Scientist: What is the target?

Colleague: A CBS domain-containing protein from Halobacteria, possibly just one domain of it.

Scientist: And the site?

Colleague: Mainly two helical stretches and the neighbouring loops, mixing hydrophobic and charged side chains. All structures and changes in binding here come from computation, not measurement.

Scientist: Here is the target: MTVRDIARPKDELVTATIDTPIQELAKMMEDRMVGSVIVADGDSVEGIVTDRDIALKCVGAGGSVSEMKAKDVMTEKPFTVDANTGVYELFRKMHEHGVRRAPIVDDGKLSGIITFDDLLVLLEDEMHELSEIVRAGSPPYTPA

And the starting minibinder, our first parent: MSEEEEKEEFKELLEILIRVAERRGNPGSFMIIYLKLAKENAGDKEAGEEIYREYERMEEEFFLRRRR

Co-folded model of the target and the binder:
Amino acid sequence: MTVRDIARPKDELVTATIDTPIQELAKMMEDRMVGSVIVADGDSVEGIVTDRDIALKCVGAGGSVSEMKAKDVMTEKPFTVDANTGVYELFRKMHEHGVRRAPIVDDGKLSGIITFDDLLVLLEDEMHELSEIVRAGSPPYTPA
Amino acid sequence: MSEEEEKEEFKELLEILIRVAERRGNPGSFMIIYLKLAKENAGDKEAGEEIYREYERMEEEFFLRRRR
């Protein structure tokens, strides 16, 4: 199982440019129900902005927010993962880097995003399916 | 841009960020509390500096800086 098999598709991505105002980023997060926005130039990943990034930077700027843009708050050159990466390797890398989400690249081009929550849901579903198989194959211990 | 307009723009941004954070998770999280304090004290320069200093201290000690 690779990251490509489970990543959110490119058409569901929420993206912006380096010049996108932070107010627009926050509104995109609210409207699209996401906690992060990928900052891109076409298919090239420039950065990632989280709601936390905006919060920290806008208060740190003393409330002077009218000229702040994605480039002022984003994590540049964020941790990204190749679409052919194995899911367990992804788990390890996300833990090591302390990230809950990562842009997915395929041949260097932005192709999706994966979150830690998406991975947990997938693993829960896999464990449930395996449990059903075990129950079906174990009649001596469950006579009913 | 007037000082009042800047304050209102800042407060509107904080309101959006609070709603985003509350929907995602823990309503009692330090981030949500921090944002609410910043909004309540928008335009009060001395209060704003204290909130920023307090957050900076906590961020260094607990919230974002982990040694592992």

The first trial changes binder Ile16 to Tyr and Leu17 to Lys. What do the old residues touch?

Colleague: Ile16 lies against the target's Ala26 and Glu30, and Leu17 against its Asp51, Ile54 and Ala55. Predicted affinity falls sharply, and no reliable pose emerges. Lysine may bury a charge, or tyrosine may be too bulky.

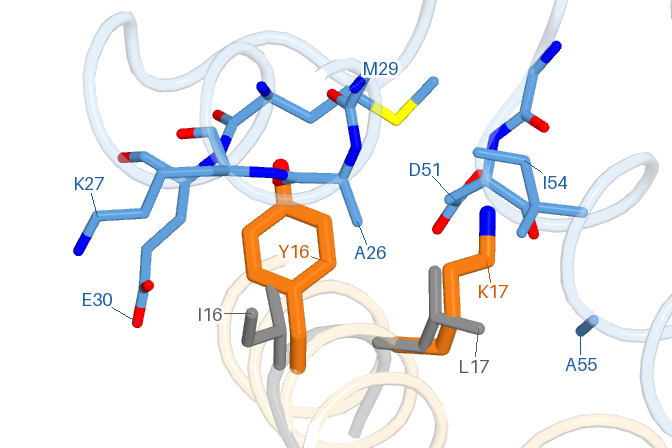
Ile16 to Tyr and Leu17 to Lys, overlaid on the parent's pose near target Ala26 and Ile54, with old side chains gray, new ones orange and target residues blue. The close-ups each come from a single predicted structure, whose polar contacts are dashed; a bond that most other predictions lack is treated as absent in the text.

Scientist: Next, binder Arg23 to Pro, Leu35 to Tyr and Ala38 to Pro?

Colleague: Arg23 hydrogen-bonds to the target backbone at Met29 and Glu30, while Leu35 meets target Ala55 and Ala38 meets Val59. Computed binding goes down steeply, leaving the placement uncertain. Both prolines land in helices, which they probably disrupt.

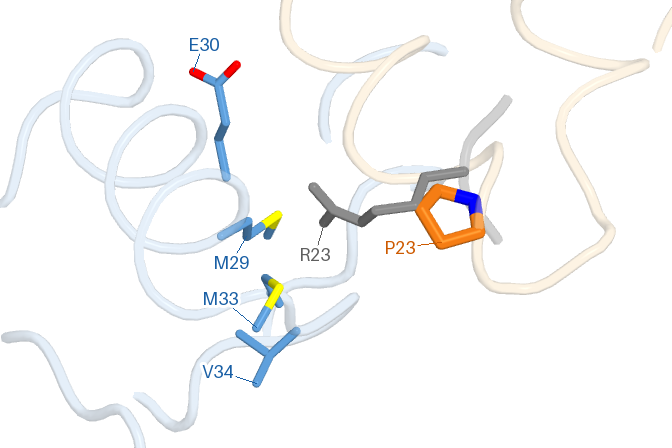
Arg23 to Pro near target Met29, Glu30 and Met33.

Scientist: What about Glu9 to Phe with Arg19 to Leu?

Colleague: In the binder's first helix, Glu9 hydrogen-bonds to target Gln23, and Arg19 forms a salt bridge with target Glu30. This is a large predicted loss, without a dependable pose. Neither hydrophobic replacement can make those polar bonds, which may explain it.

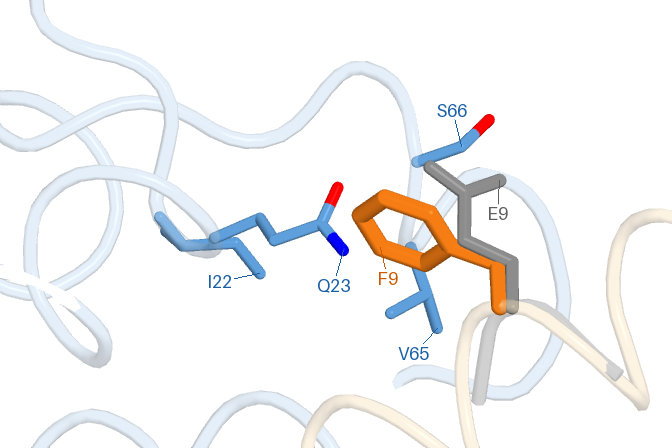
Glu9 to Phe near target Gln23, Val65 and Ser66.

Scientist: And Leu17 to Arg, Tyr34 to Leu and Leu35 to Met?

Colleague: Leu17 covers target Ile54 and Ala55; on the binder's second helix, Tyr34 touches target Val59 and Leu35 touches Ala55. The variant is predicted to bind far worse and has no clear placement. Charge at position 17 is again a suspect.

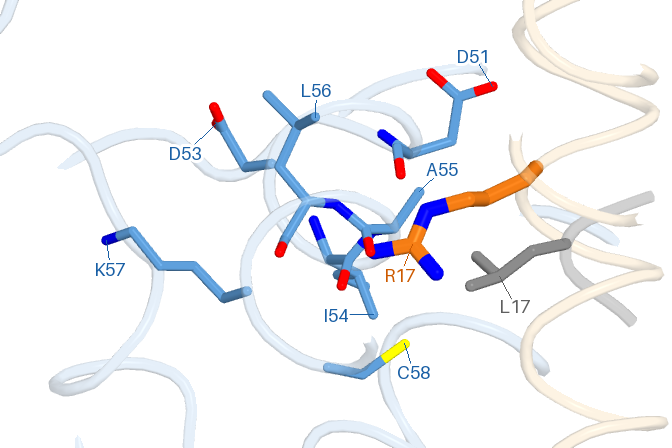
Leu17 to Arg, overlaid on the parent's pose near target Asp51, Ile54 and Ala55.

Scientist: How about Met31 to Lys and Tyr55 to Leu?

Colleague: Met31 rests on target Arg52 and Ala55. Tyr55, in the third helix, hydrogen-bonds to that arginine and touches target Leu56. The modelled interface deteriorates badly, with no trustworthy pose. Lysine may repel the arginine, and leucine cannot keep the hydrogen bond.

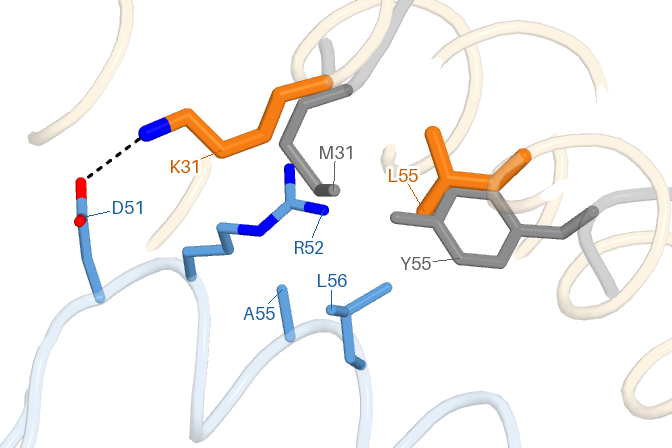
Met31 to Lys and Tyr55 to Leu near target Arg52, Ala55 and Leu56.

Scientist: Then Glu9 to Lys, Arg19 to Gln and Tyr52 to Phe?

Colleague: The first two bond to target Gln23 and Glu30, and Tyr52 sits on target Gly60. Predicted affinity falls. Phe52 adds contact with target Leu56 and Val59, but Lys9 and Gln19 only graze the surface, so the lost polar bonds may outweigh the packing.

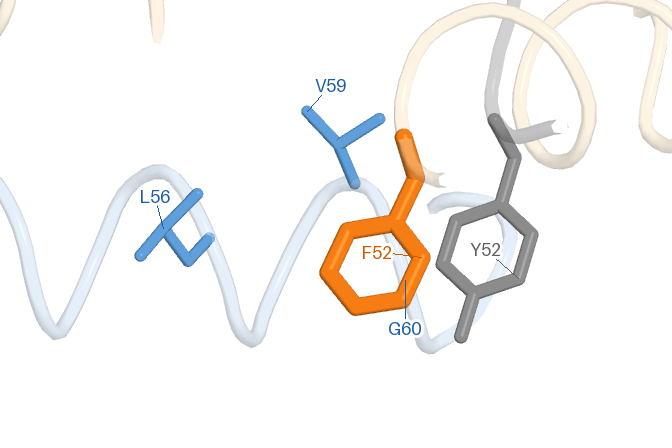
Tyr52 to Phe near target Leu56, Val59 and Gly60.

Scientist: What of Glu6 to Tyr with Arg19 to Asn?

Colleague: Glu6 just brushes target Gly63, and Arg19 pairs with target Glu30. The predicted loss is large and the pose unresolved. The missing salt bridge or the added ring could be responsible.

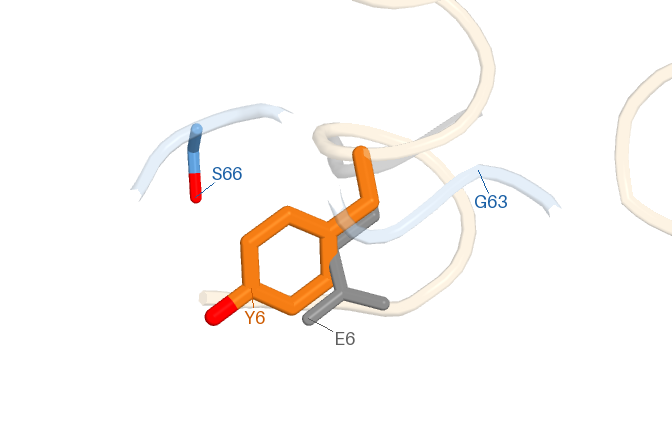
Glu6 to Tyr near target Gly63 and Ser66.

Scientist: Leu13 to Glu and Tyr55 to Asp?

Colleague: Leu13 nestles among target Ile22, Ile54, Cys58 and Val65, while Tyr55 reaches target Arg52 and Leu56. Computed binding goes far down, and no convincing complex forms. Burying a carboxylate in that hydrophobic patch is probably costly, though the tyrosine is gone too.

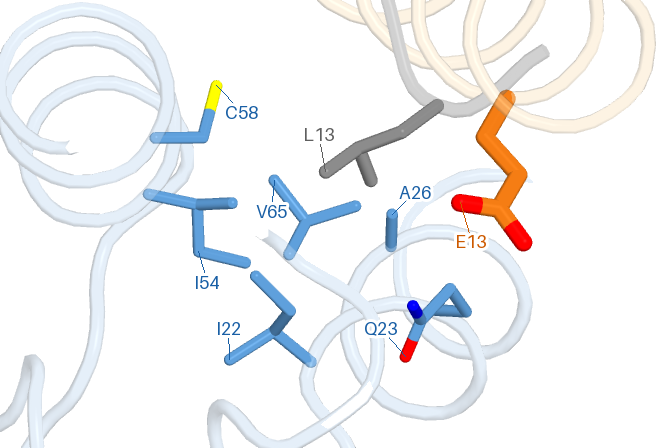
Leu13 to Glu, overlaid on the parent's pose near target Ile22, Ile54, Cys58 and Val65.

Scientist: Now Glu9 to Asn, Val20 to Arg and Arg24 to Trp?

Colleague: Glu9 bonds to target Gln23, Val20 touches target Met29, Glu30 and Asp51, and Arg24 pairs with that aspartate. Predicted affinity drops steeply. Asn9 bonds to target Ser66, Arg20 takes over the salt bridge, and Trp24 lies on target Met33. Binder Arg23 loses its hold on Met33 and the Glu30 backbone, so the larger residues may crowd it out.

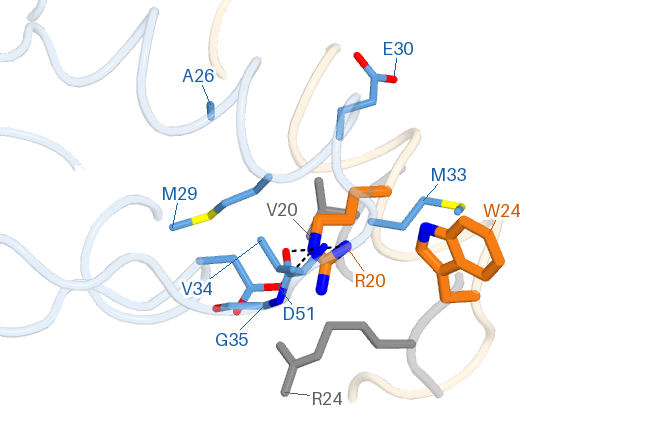
Val20 to Arg and Arg24 to Trp near target Met33, Val34 and Asp51.

Scientist: What happens with Glu56 to Leu and Met58 to Lys?

Colleague: Both sit in the third helix without lasting target contact. The variant is predicted to bind better and becomes the parent. Binder Leu56 only skims the target's own Leu56, and Lys58 makes no steady contact, so the contacts leave the gain unexplained.

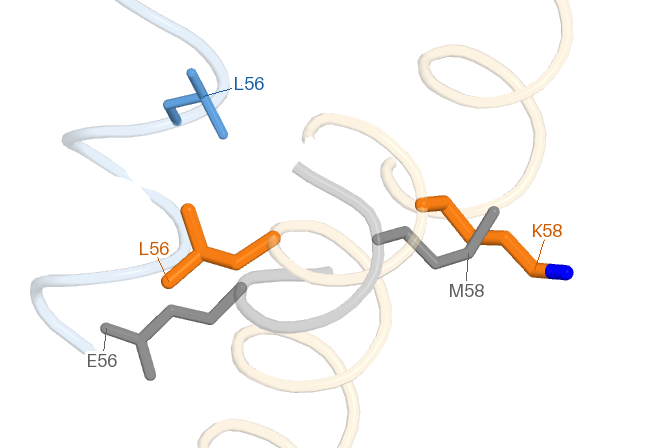
Glu56 to Leu and Met58 to Lys near target Leu56.

Scientist: On that parent, Glu9 to Ala, Ile16 to Thr and Tyr52 to Val?

Colleague: Glu9 bonds to target Gln23, Ile16 touches Ala26 and Glu30, and Tyr52 now covers Val59 and Gly60. Computed binding is essentially unchanged, so the parent stays. Thr16 keeps its partners and Val52 meets target Leu56 and Val59. Ala9 loses the hydrogen bond, but binder Glu6 and Lys45 gain bonds to the target backbone, perhaps compensating.

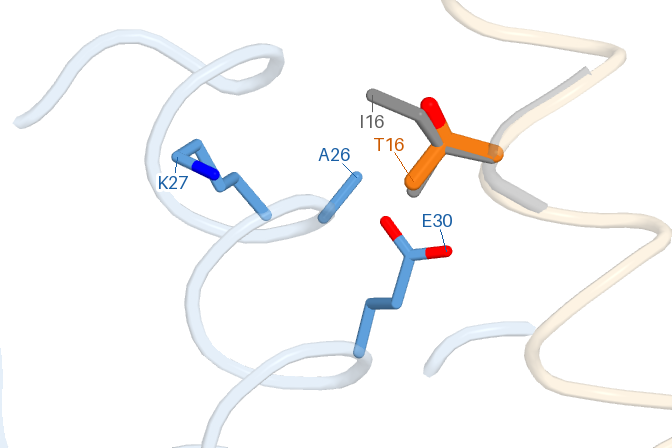
Ile16 to Thr near target Ala26, Lys27 and Glu30.

Scientist: And Ile16 to Arg with Arg19 to Gln?

Colleague: Both old residues meet target Glu30, Ile16 by packing and Arg19 by charge. The modelled interface deteriorates greatly. Arg16 picks up the salt bridge as Gln19 lets go, but it sits close to target Lys27, where like charges probably repel.

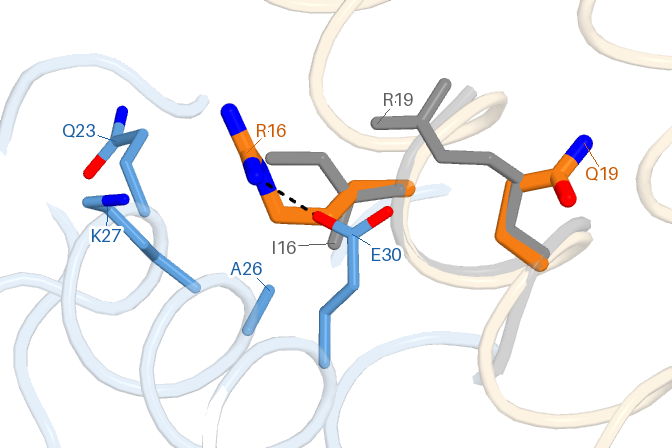
Ile16 to Arg and Arg19 to Gln near target Lys27 and Glu30.

Scientist: Phe10 to Gln, Leu35 to Phe and Tyr55 to Met?

Colleague: Phe10 lies across target Cys58, Gly63 and Val65; Leu35 touches target Ala55, and Tyr55 now touches Ala55 and Leu56. The variant is predicted to bind much worse. Phe35 keeps its contact, but Gln10 loses Gly63 and Met55 loses Ala55. Giving up those aromatic rings plausibly thins the packing.

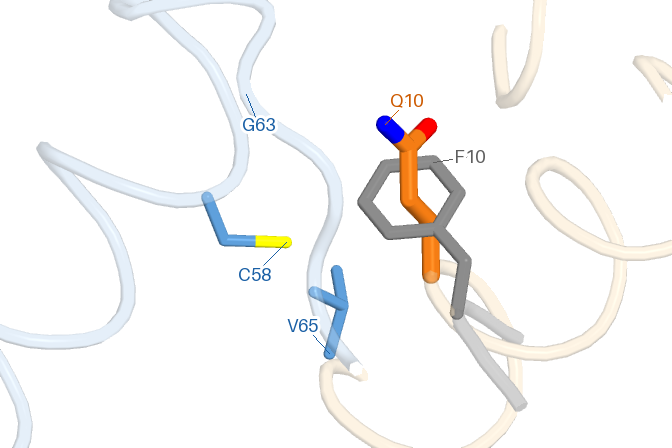
Phe10 to Gln near target Cys58, Gly63 and Val65.

Scientist: What about Ile51 to Leu and Tyr55 to Leu?

Colleague: Ile51 grazes target Val59, and Tyr55 spans target Ala55 and Leu56. Computed binding goes down. Leu51 is just as peripheral, while Leu55 trades Ala55 for Val59, so the missing tyrosine seems the likelier cause.

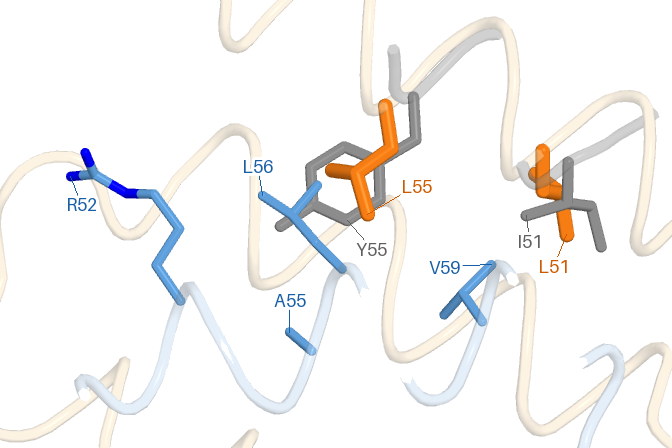
Ile51 to Leu and Tyr55 to Leu near target Ala55, Leu56 and Val59.

Scientist: Then Glu9 to Leu, Ile16 to Ala and Tyr55 to Val?

Colleague: They start against target Gln23, Ala26 and Leu56 respectively, among others. A large predicted loss follows. Leu9 retains only target Ser66, Ala16 hardly reaches the surface, and Val55 keeps only Leu56. Binder Glu6 gains backbone hydrogen bonds, apparently too little to offset the sparser packing.

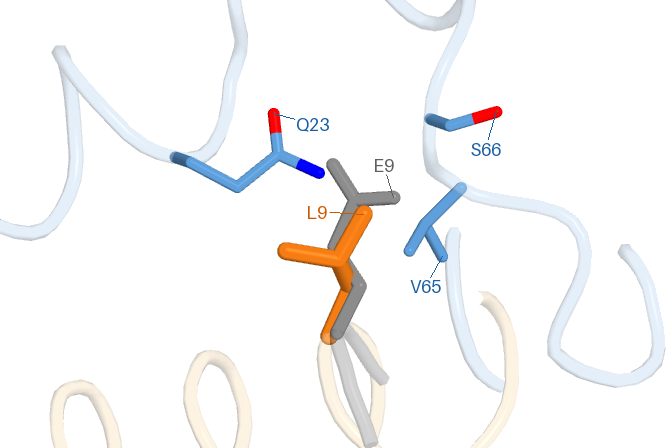
Glu9 to Leu near target Gln23, Val65 and Ser66.

Scientist: And Glu6 to Tyr with Met31 to His?

Colleague: Glu6 skims target Gly63, and Met31 lies on target Asp51, Arg52 and Ala55. Predicted affinity falls a long way. Tyr6 presses on target Gly62 and Gly63, and His31 keeps only Arg52. The pose shifts, taking binder Leu13 off target Cys58 and Val65, so either mutation may unseat the hydrophobic contact.

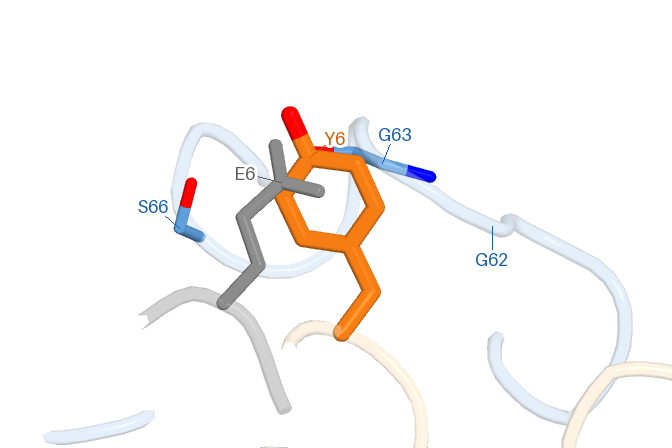
Edge view of Glu6 to Tyr near target Gly62, Gly63 and Ser66.

Scientist: How about Ile33 to Asn, Tyr34 to Phe and Tyr52 to Val?

Colleague: In this parent, Ile33 and Tyr34 have no consistent target contact, and Tyr52 covers target Val59 and Gly60. The modelled interface improves, and the variant becomes the parent. Phe34 settles on target Ala55, Leu56 and Val59, Val52 keeps Val59, and Asn33 stays clear. Dropping the hydroxyl may let ring 34 suit this nonpolar surface, though no trial isolates it.

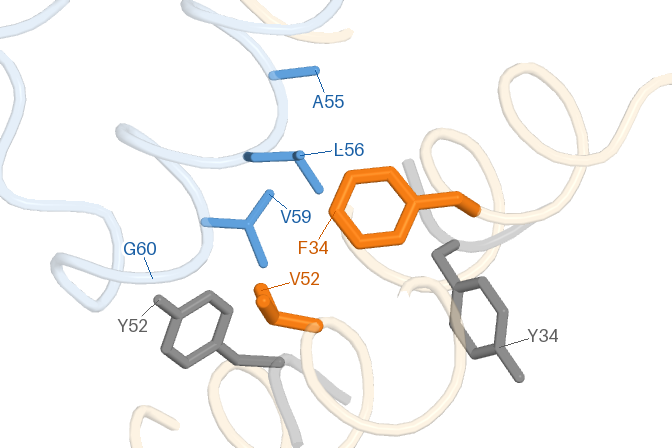
Tyr34 to Phe and Tyr52 to Val near target Ala55, Leu56 and Val59.

Scientist: Met31 to Phe and Glu60 to Arg?

Colleague: Met31 touches target Arg52 and Ala55, while Glu60 has no steady partner. Predicted affinity holds about level, and the parent stays. Phe31 adds target Asp51, but binder Leu35 loses Ala55, which may cancel the benefit. Arg60 remains away from the target.

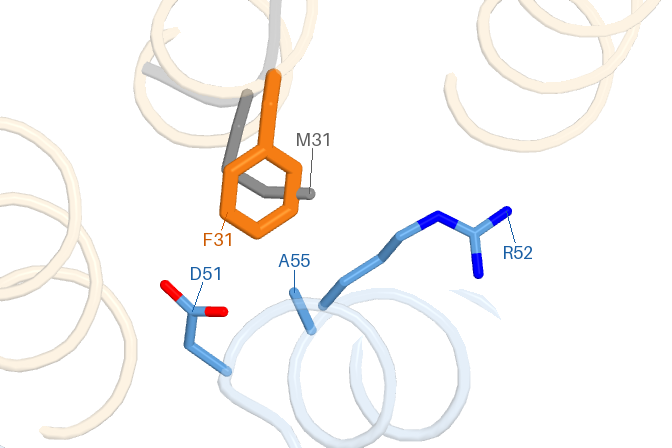
Met31 to Phe near target Asp51, Arg52 and Ala55.

Scientist: Which design comes out best overall?

Colleague: The one carrying Ile33 to Asn, Tyr34 to Phe, Tyr52 to Val, Glu56 to Leu and Met58 to Lys. It is predicted to bind far better than the start, with a confidently modelled interface: MSEEEEKEEFKELLEILIRVAERRGNPGSFMINFLKLAKENAGDKEAGEEIVREYLRKEEEFFLRRRR

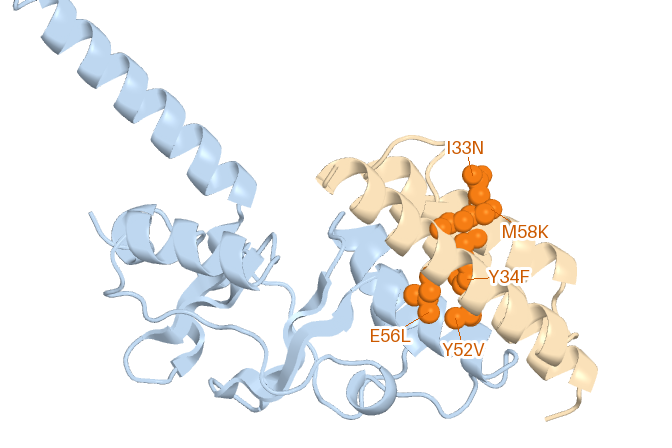
The final complex, with the target pale blue, the binder pale orange and the changed side chains as orange spheres.

Scientist: So what does this target want from a binder?

Colleague: Every trial combines mutations, so single positions are inferences. The predictions favor hydrophobic binder residues, Phe10, Leu13, Leu17 and Val20, along the surface formed by target Ile22, Met29, Ile54, Cys58 and Val65. Around target Ala55, Leu56 and Val59, they favor Phe34, Leu35, Tyr55 and methionine or phenylalanine at 31. Position 16 suits a compact, branched side chain. At the rim, they favor binder Arg19 and Arg24 pairing with target Glu30 and Asp51, while Glu9's bond to Gln23 appears replaceable. They argue against charge at binder positions 13, 17 or 20, positive charge beside target Lys27 or Arg52, tyrosine at position 6, and proline within the helices.